# Pairing a minibinder with a strand of a short chain dehydrogenase

The site on this bacterial short chain dehydrogenase poses a mixed chemical problem. An exposed strand has backbone groups that need hydrogen-bond partners, while the side chains around it form an oily surface bordered by charges. The effects on binding described here, like the structures, are computed rather than measured.

Target sequence: MKLKDKVAVITGSSKGIGAGIAKEYAKEGAKVVVNYASSKESADRVVAEITRNGGTAIAVQADISKIADIKRLFEEVNKAYGKLDILVNNASVWRYEMLAD

Starting binder, 67 residues: MEFPVVPGGLIAYRDGDYVEIIQNREGVIYRKRIKLDDLAYEELEKLELPETTKALIKYFIEIPLQN

Modelled complex:
């Protein structure tokens, strides 16, 4: 509802806090990309939960520590949804705080 | 639009001709807006962010609005 027709990528969203964000965004009407590095099964469960509840989501593998994976992630988002409105980055923000502080 | 940002998290979102970057650094919210013009990459490169985070935002900016 608050995010109706918005497209969002949530990095590291197959588990934990990221998965919670992905489910909440989908509940608010967003089309969601669930990003995972290694656990496709966990990402698929998040997508299934979103879809079962009437939401829209896909799972995309990308290791966001690698630039080539980041590039491919966004190419796949564009192919699937044709736009991207929101990026939620959970996986590399701890590194920013360590470097910046 | 209001986007809750978890501690340690970052959100970038499109707002018209801008991208707004919101960070939650240990409970303190920082906001920066980058106008989407031919200086946007220079503005992005000036931010004190990890290189992979800047790459994420760069590719976020580069996706065309295809409506």
């Amino acid at each position: 509802m608050k995010l109706k027709d918005k497209v969002a990528v949530i990095t590291g969203s197959s588990k934990g806090i990221g998965a919670g964000i992905a489910k909440e965004y989908a509940k608010e009407g967003a089309k969601v990309v669930v990003n995972y590095a290694s656990s496709k099964e966990s990402a698929d469960r998040v997508v299934a939960e979103i879809t079962r509840n009437g939401g829209t989501a896909i799972a995309v593998q990308a290791d966001i520590s690698k630039i080539a994976d980041i590039k491919r992630l966004f190419e796949e988002v564009n192919k699937a949804y044709g736009k991207l409105d929101i990026l939620v980055n959970n996986a590399s923000v701890w590194r920013y705080e360590m470097l910046a502080d | 639009m209001e986007f809750p940002v978890v501690p340690g998290g970052l959100i970038a979102y499109r707002d018209g001709d801008y991208v707004e970057i919101i960070q939650n650094r240990e409970g303190v919210i920082y906001r920066k807006r980058i106008k989407l013009d031919d200086l946007a990459y220079e503005e992005l490169e000036k931010l004190e962010l990890p290189e992979t985070t800047k790459a994420l935002i760069k590719y976020f900016i580069e996706i065309p609005l295809q409506n």

The binder's first strand uses Leu10, Ala12 and Arg14 to pair with the backbone of target Asn89, Leu87 and Asp85. Its second helix lies against target Ile70, Phe74 and Leu84, and its N-terminal loop reaches target Leu3, Ile17 and Ile86. Every edit is on the binder. Each variant is made from and compared with the template, meaning the best design so far.

## Glu48→Trp

Glu48 sits in a loop and only grazes target Tyr96. With tryptophan here, predicted binding is unchanged, and the template stays. The indole finds no lasting partner, so its extra surface probably goes unused.

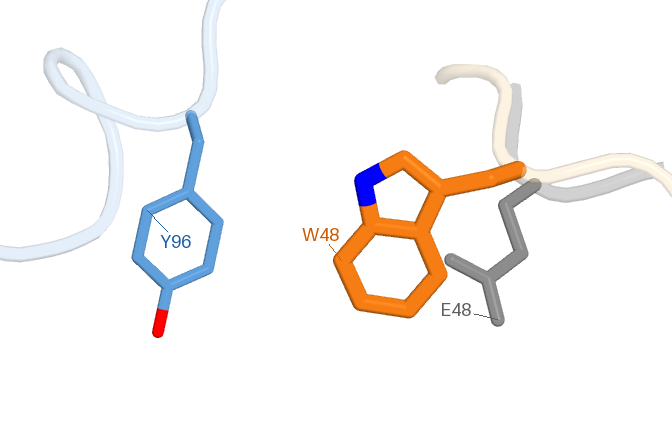
Glu48→Trp near target Tyr96, with the old side chain gray, the new one orange and the target's residues blue. Throughout, dashed lines are the polar contacts of just the one model drawn; the description keeps to bonds found in a majority of the models.

## Leu10→Ala, Arg14→Glu and Glu26→Gln

Leu10 and Arg14 pair with target Asn89 and Asp85, and Arg14 also hydrogen-bonds to the backbone of target Leu84. Loop residue Glu26 lies near the like charge of target Asp101.

The variant ranks worse. The pairing survives and Gln26 has no stable contact, but Glu14 gives up the Leu84 bond and puts a negative charge beside Asp85. That repulsion may contribute, as may the smaller side chain at position 10.

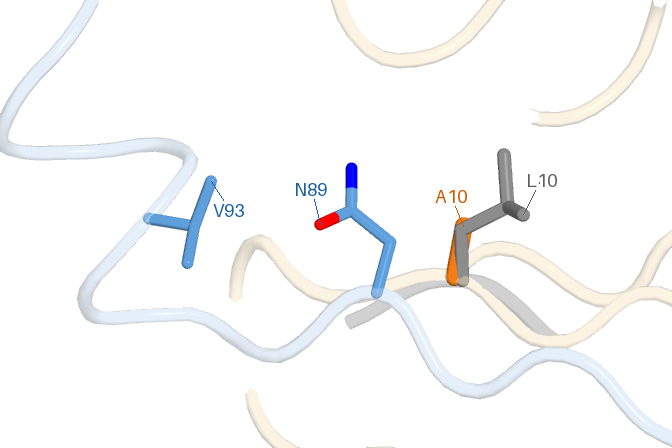
Leu10→Ala with target Asn89 and Val93.

## Leu10→Lys

This edit changes only strand residue Leu10, the backbone partner of target Asn89. Predicted binding is sharply reduced. Lys10 keeps the backbone bond and even touches target Trp94, so the contacts do not readily explain the loss. One possibility is the cost of partly burying a charge beside the paired strands.

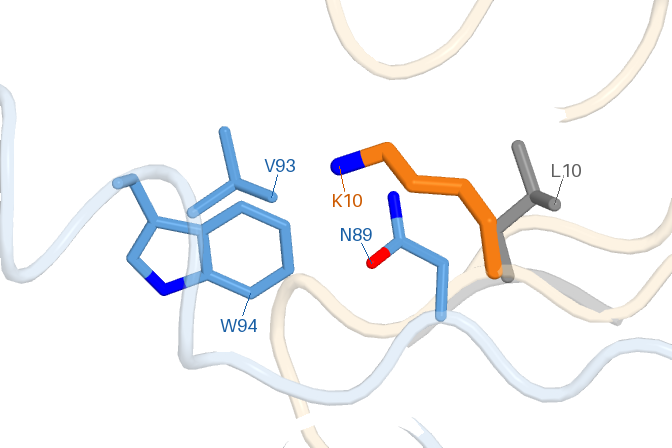
Leu10→Lys with target Asn89, Val93 and Trp94.

## Phe3→Ala, Ile11→Pro and Glu26→Asn

Loop residue Phe3 rests on target Ile86, strand residue Ile11 meets target Val88, and Glu26 is close to target Asp101. This variant is expected to be a far weaker binder, and it cannot be placed reliably on the target. Proline is the likeliest cause, since it lacks an amide hydrogen and distorts strands, but its effect is not isolated.

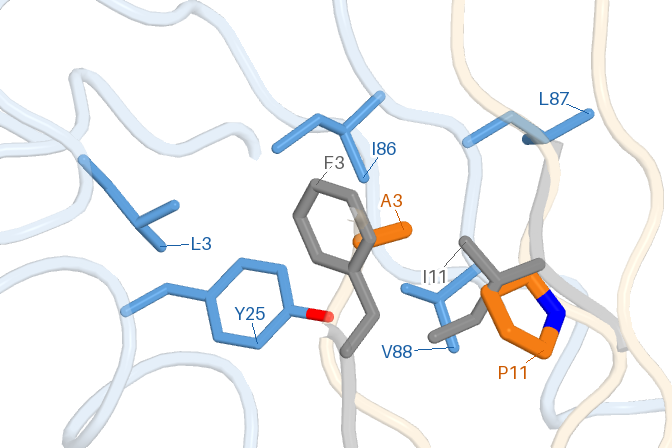
Ile11→Pro and Phe3→Ala with target Leu3, Ile86 and Val88.

## Leu56→Phe and Tyr59→Phe

On the second helix, Leu56 sits among target Thr11, Ile64, Ile70, Phe74 and Asn89, while Tyr59 covers target Ile70, Lys71 and Phe74.

The pair ranks worse. Phe59 keeps the tyrosine's partners, whereas Phe56 trades Phe74 and Asn89 for target Leu73 and Leu87, and the binder shifts. A rigid ring may be too bulky at position 56, although the lost hydroxyl at 59 could also matter.

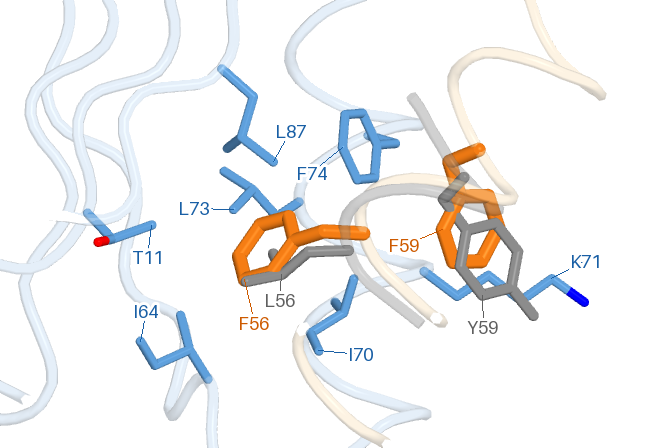
Leu56→Phe and Tyr59→Phe among target Ile64, Ile70, Lys71, Leu73, Phe74 and Leu87.

## Phe60→Tyr

Helix residue Phe60 touches target Phe74 and the stretch from Leu84 to Leu87. Adding a hydroxyl reduces predicted binding. Tyr60 hydrogen-bonds to the backbone of target Asp85 but leaves Phe74 and Ile86, and binder Arg14 loses its own backbone bond to Asp85. The hydroxyl appears to compete with the strand pairing, so the new bond comes at the expense of an existing one.

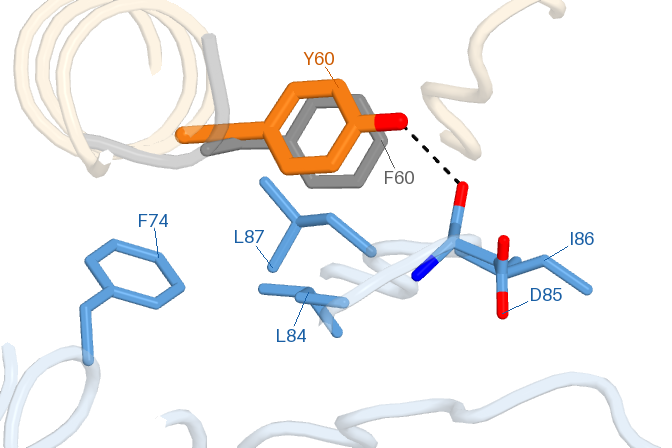
Phe60→Tyr with target Phe74 and Leu84 through Leu87.

## Pro50→Glu

Pro50, in the loop before the second helix, leans on target Tyr96. The variant ranks level with the template and is not kept. Glu50 makes no persistent contact, which suggests that the proline's contact is worth little.

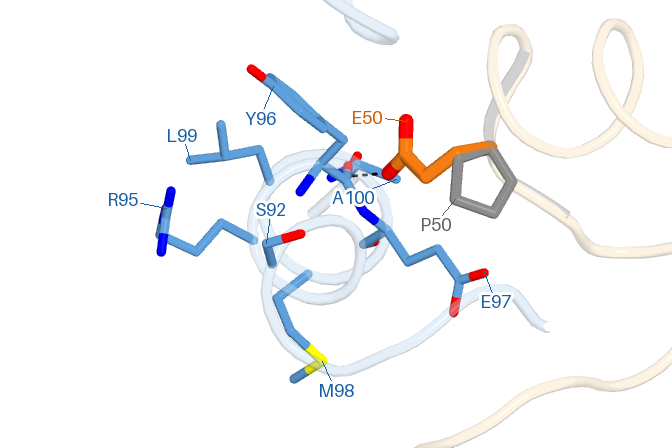
Pro50→Glu near target Ser92 and Arg95 through Ala100.

## Ala12→Ser and Ala55→Phe

Ala12 pairs with target Leu87, and helix residue Ala55 just reaches target Ile67 and Ile70. The result is expected to be a weaker binder. Ser12 retains the pairing and Phe55 settles on Ile67, but binder Leu56 loses target Thr11 and Asn89. The ring may lift the helix, or serine may be too polar for its surroundings.

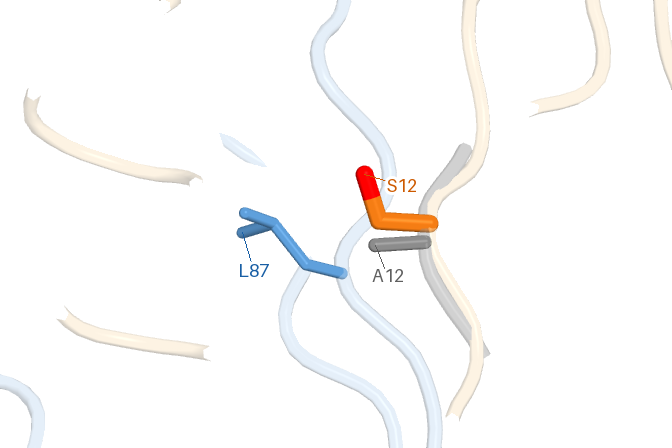
Ala12→Ser opposite target Leu87.

## Phe3→Ile, Arg25→Asp and Tyr59→Ala

Phe3 contacts target Ile86, Arg25 on the second strand brushes target Glu97, and Tyr59 spans target Ile70, Lys71 and Phe74.

Predicted binding is reduced. In a shifted pose, Ile3 still meets Ile86, Asp25 skims target Trp94 to Tyr96, and Ala59 reaches only Phe74. Thinner coverage of the target helix is a plausible cause, though any of the edits may share in it.

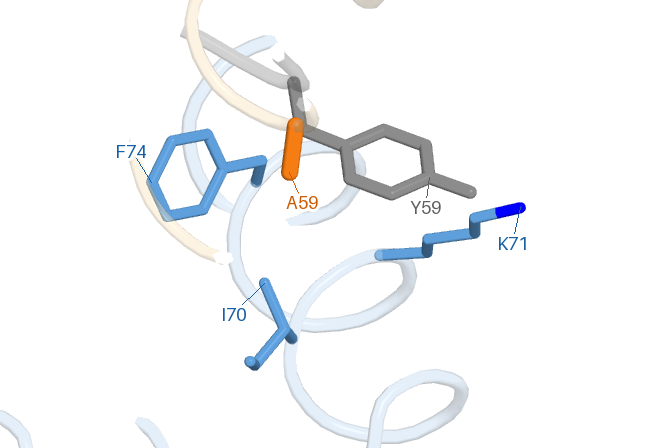
Tyr59→Ala with target Ile70, Lys71 and Phe74.

## Leu56→Met and Tyr59→Glu

The template is still the starting design, with Leu56 among target Thr11, Ile64, Ile70, Phe74 and Asn89, and Tyr59 against target Ile70, Lys71 and Phe74.

Predicted binding is improved, and this variant becomes the template. Met56 keeps the leucine's partners except Thr11. Glu59 stays on Phe74 and forms a salt bridge with Lys71. Flexible methionine probably adapts to the hydrophobic patch more easily than a ring, while glutamate complements the charge at its rim. Neither edit can be credited alone.

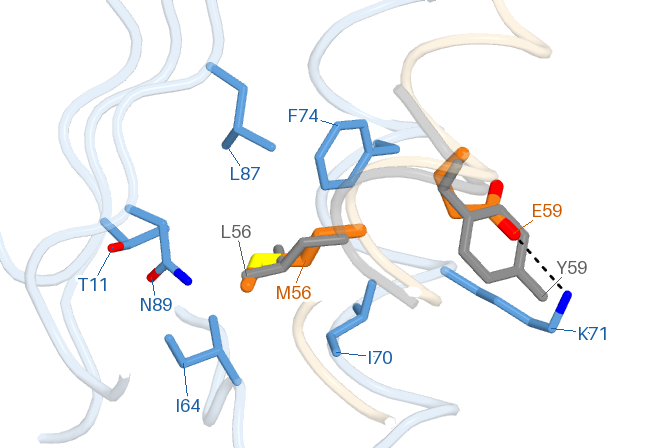
Leu56→Met and Tyr59→Glu with target Ile64, Ile70, Lys71, Phe74 and Asn89.

## Ile11→Val, Arg14→His and Phe60→Leu

In the new template, Ile11 touches target Val88, Arg14 pairs with target Asp85, and Phe60 lies over target Leu84, Asp85 and Ile86.

The variant ranks better, and all three edits are carried forward. The smaller residues keep those contacts, His14 also rests against Asp85, and binder Ala55 and Met56 gain target Ile70 and Leu87 respectively. Less bulk may let the helix seat more closely, but the individual contributions are unknown.

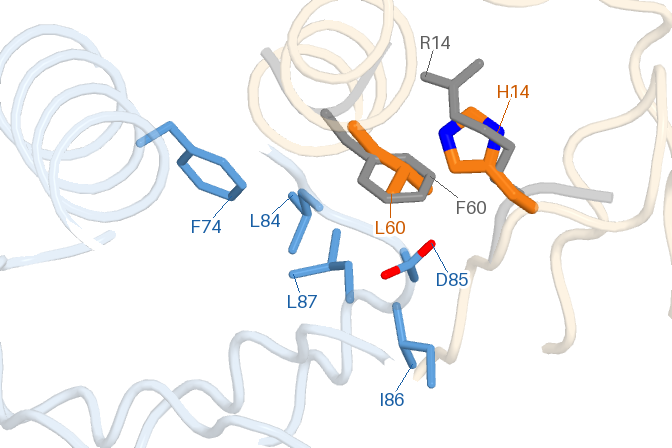
Phe60→Leu and Arg14→His with target Phe74 and Leu84 through Leu87.

## Phe3→Lys and His14→Arg

Phe3 now touches target Leu3 and Ile86, while His14 both pairs with and leans on target Asp85. Together the edits reduce predicted binding. Lys3 has no settled partner, Arg14 keeps only the backbone bond, and the binder moves. The likelier problem is that a charged side chain cannot replace a ring on this aliphatic patch.

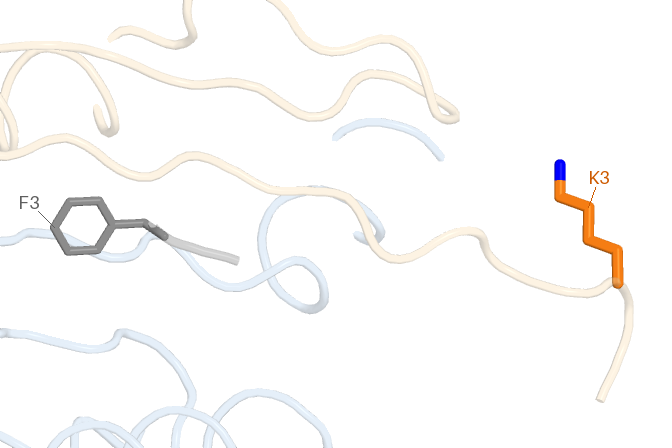
Phe3→Lys, with the old binder laid onto the new pose and no target residue close enough to draw.

## Phe3→Val

Here the ring lying on target Leu3 and Ile86 is the only thing replaced. The variant is expected to be a weaker binder. Val3 makes only glancing contact with target Tyr25 and Ile86. Hydrophobicity alone seems insufficient: the position probably needs phenylalanine's reach and breadth, consistent with the variants carrying alanine, isoleucine or lysine.

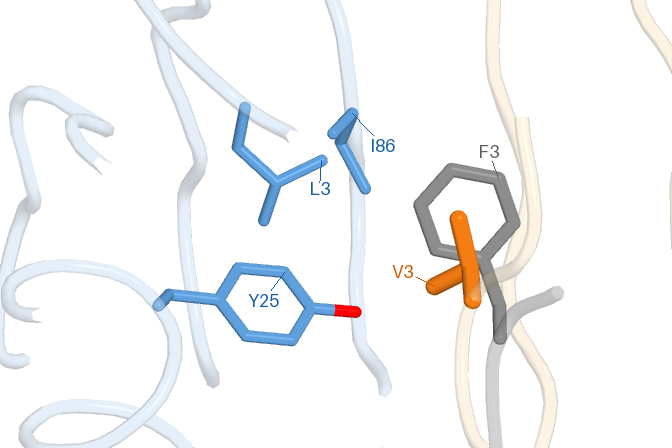
Phe3→Val with target Leu3, Tyr25 and Ile86.

## Ala12→Leu and Met56→Leu

Ala12 pairs with target Leu87, which Met56 also touches, along with target Ile64, Ile70 and Phe74.

This variant ranks far worse. Leu12 keeps the pairing and presses its side chain onto Leu87. Leu56 gains target Asn89 but loses Ile64 and Phe74, and binder Thr52 and Ala55 come away from Ile70. Since leucine at 56 reaches Ile64 and Phe74 in the starting design, crowding by Leu12 is a reasonable suspect, though losing methionine may add to it.

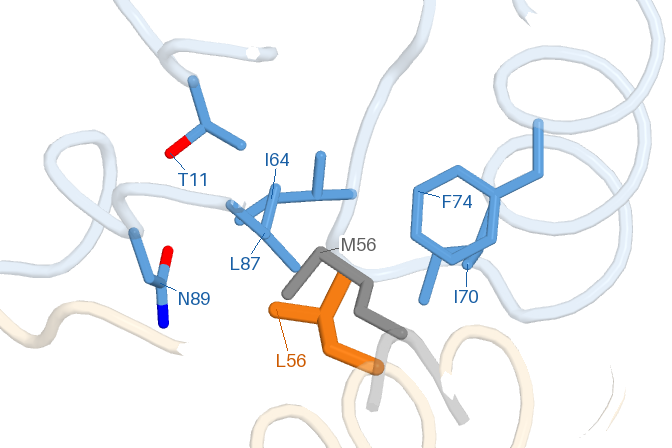
Met56→Leu among target Ile64, Ile70, Phe74, Leu87 and Asn89.

## His14→Arg and Leu65→Lys

His14 pairs with and rests on target Asp85, while Leu65, late in the second helix, has no regular partner. Predicted binding is unchanged, so the template stands. Arg14 preserves the backbone bond, and Lys65 lightly brushes target Gly82, Lys83 and Asp85. Arginine thus seems tolerated, which points to Lys3 as the liability in the earlier Phe3→Lys and His14→Arg variant.

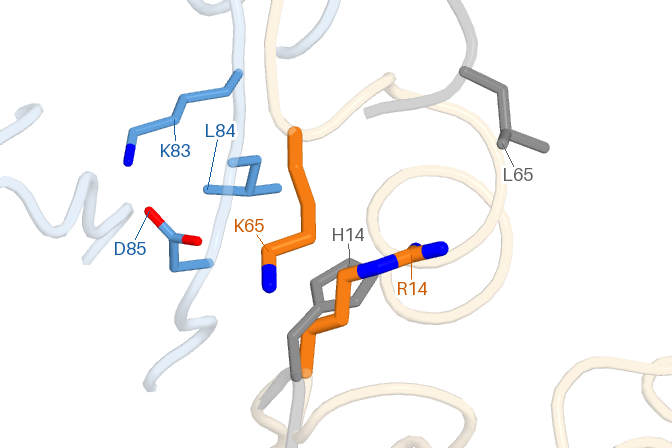
His14→Arg and Leu65→Lys with target Lys83, Leu84 and Asp85.

## Pro7→Glu, Ile21→Val and Leu39→Lys

These binder residues lie in the N-terminal loop, second strand and first helix respectively, and none is in sustained contact with the target. The variant ranks about the same and is set aside. The replacements also stay off the interface, which probably explains the indifference.

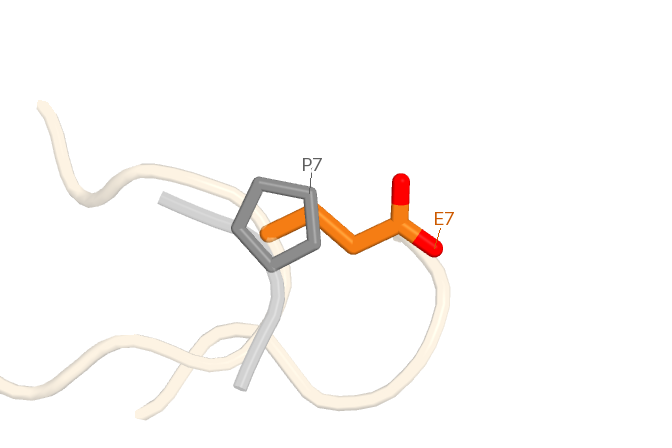
Pro7→Glu, with no target residue near enough to be shown.

## Ile57→Val

Ile57, on the second helix, has marginal contact with target Leu87. Shortening it leaves predicted binding unchanged, and the template keeps isoleucine. Val57 touches Leu87 just as lightly, so the missing carbon apparently matters little.

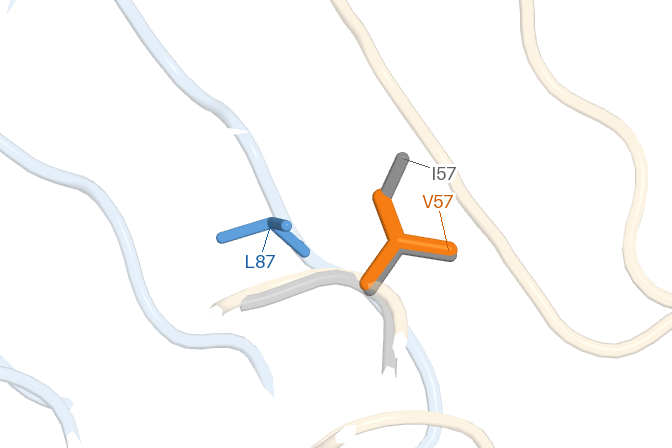
Ile57→Val beside target Leu87.

## Pro64→Ile

Pro64 lies near the end of the second helix, just within reach of target Leu84. The variant is expected to be a stronger binder and becomes the template.

The new isoleucine likewise only grazes Leu84, so direct contact does not explain the gain. Elsewhere, binder Glu59 lies against target Lys71 again, and His14 eases off target Asp85. Proline cannot donate a helical hydrogen bond, and replacing it may steady the helix that presents the interface side chains.

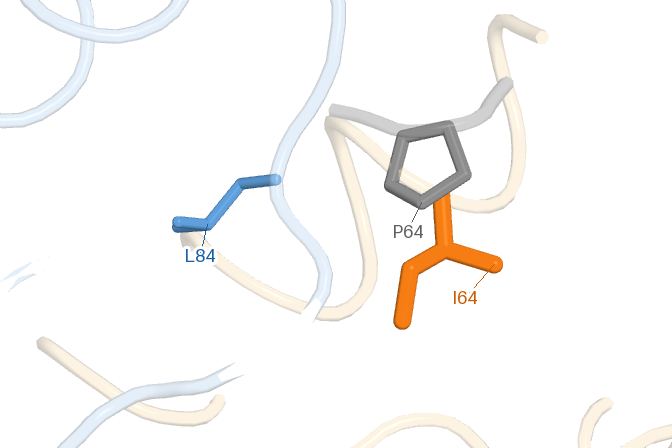
Pro64→Ile beside target Leu84.

## Glu59→Asp, Ile63→Met and Ile64→Pro

On the second helix, Glu59 touches target Lys71 and Phe74, and Ile63 sits among target Phe74, Asn78, Lys83 and Leu84. Binder Ile64 skims Leu84.

Predicted binding is reduced, and the template is retained. Met63 keeps the isoleucine's partners and adds target Val77, but the shorter Asp59 loses Lys71, and Pro64 only brushes target Gly82 and Lys83. Restoring proline probably undoes the previous gain, and the lost lysine contact may contribute.

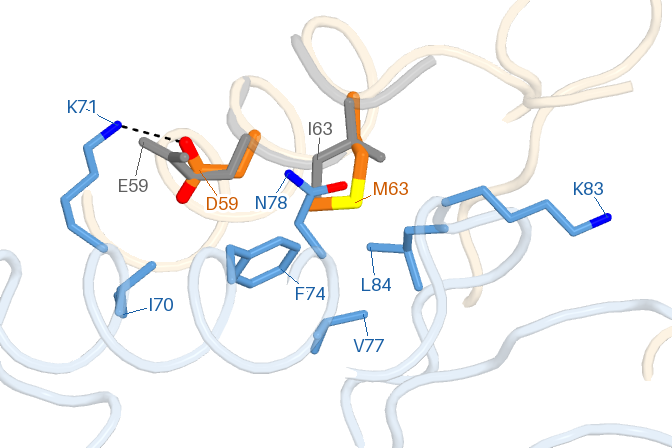
Ile63→Met and Glu59→Asp with target Lys71, Phe74, Val77, Asn78, Lys83 and Leu84.

## The final design

The best design is the Pro64→Ile variant, which also carries Ile11→Val, Arg14→His, Leu56→Met, Tyr59→Glu and Phe60→Leu. It ranks far better than the start, and its interface is predicted with confidence. At its C-terminal end, Gln66 hydrogen-bonds to target Asn78, and Asn67 to the backbone of target Gly82.

Final sequence: MEFPVVPGGLVAYHDGDYVEIIQNREGVIYRKRIKLDDLAYEELEKLELPETTKAMIKELIEIILQN

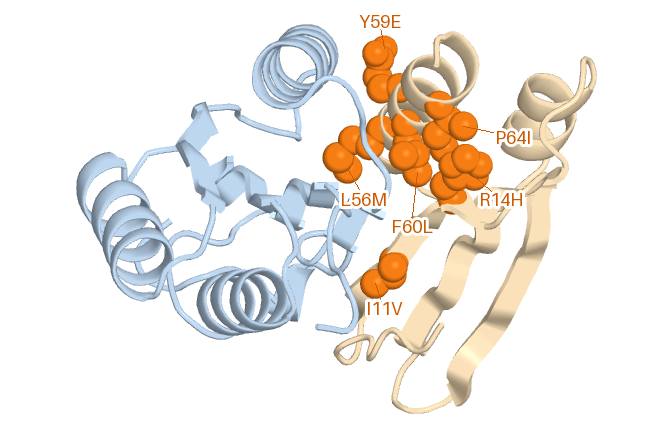
The whole final complex, with the target pale blue, the binder pale orange and side chains that differ from the start as orange spheres.

## What this target wants from a binder

The predictions favor an undisturbed strand at binder positions 10 to 14, paired with target Asn89, Leu87 and Asp85. They prefer leucine at 10, valine or isoleucine at 11, alanine at 12, and histidine or arginine at 14. Lysine at 10 is strongly disfavored. Proline at 11, serine or leucine at 12 and glutamate at 14 also look best avoided, although that evidence comes from combined edits.

On the second helix, the favored combination is flexible, nonpolar methionine at 56 against target Ile64, Ile70 and Phe74, glutamate at 59 reaching target Lys71, and aliphatic residues at 60 and 63 over target Leu84. Tyrosine at 60 and proline at 64 are disfavored, and a ring at 56 is suspect.

In the N-terminal loop, the predictions favor phenylalanine at 3 over smaller or charged residues for covering target Leu3 and Ile86. They are largely indifferent to the edits tried at binder positions 7, 21, 39, 48, 50, 57 and 65, which lie at the edge of the interface or away from it.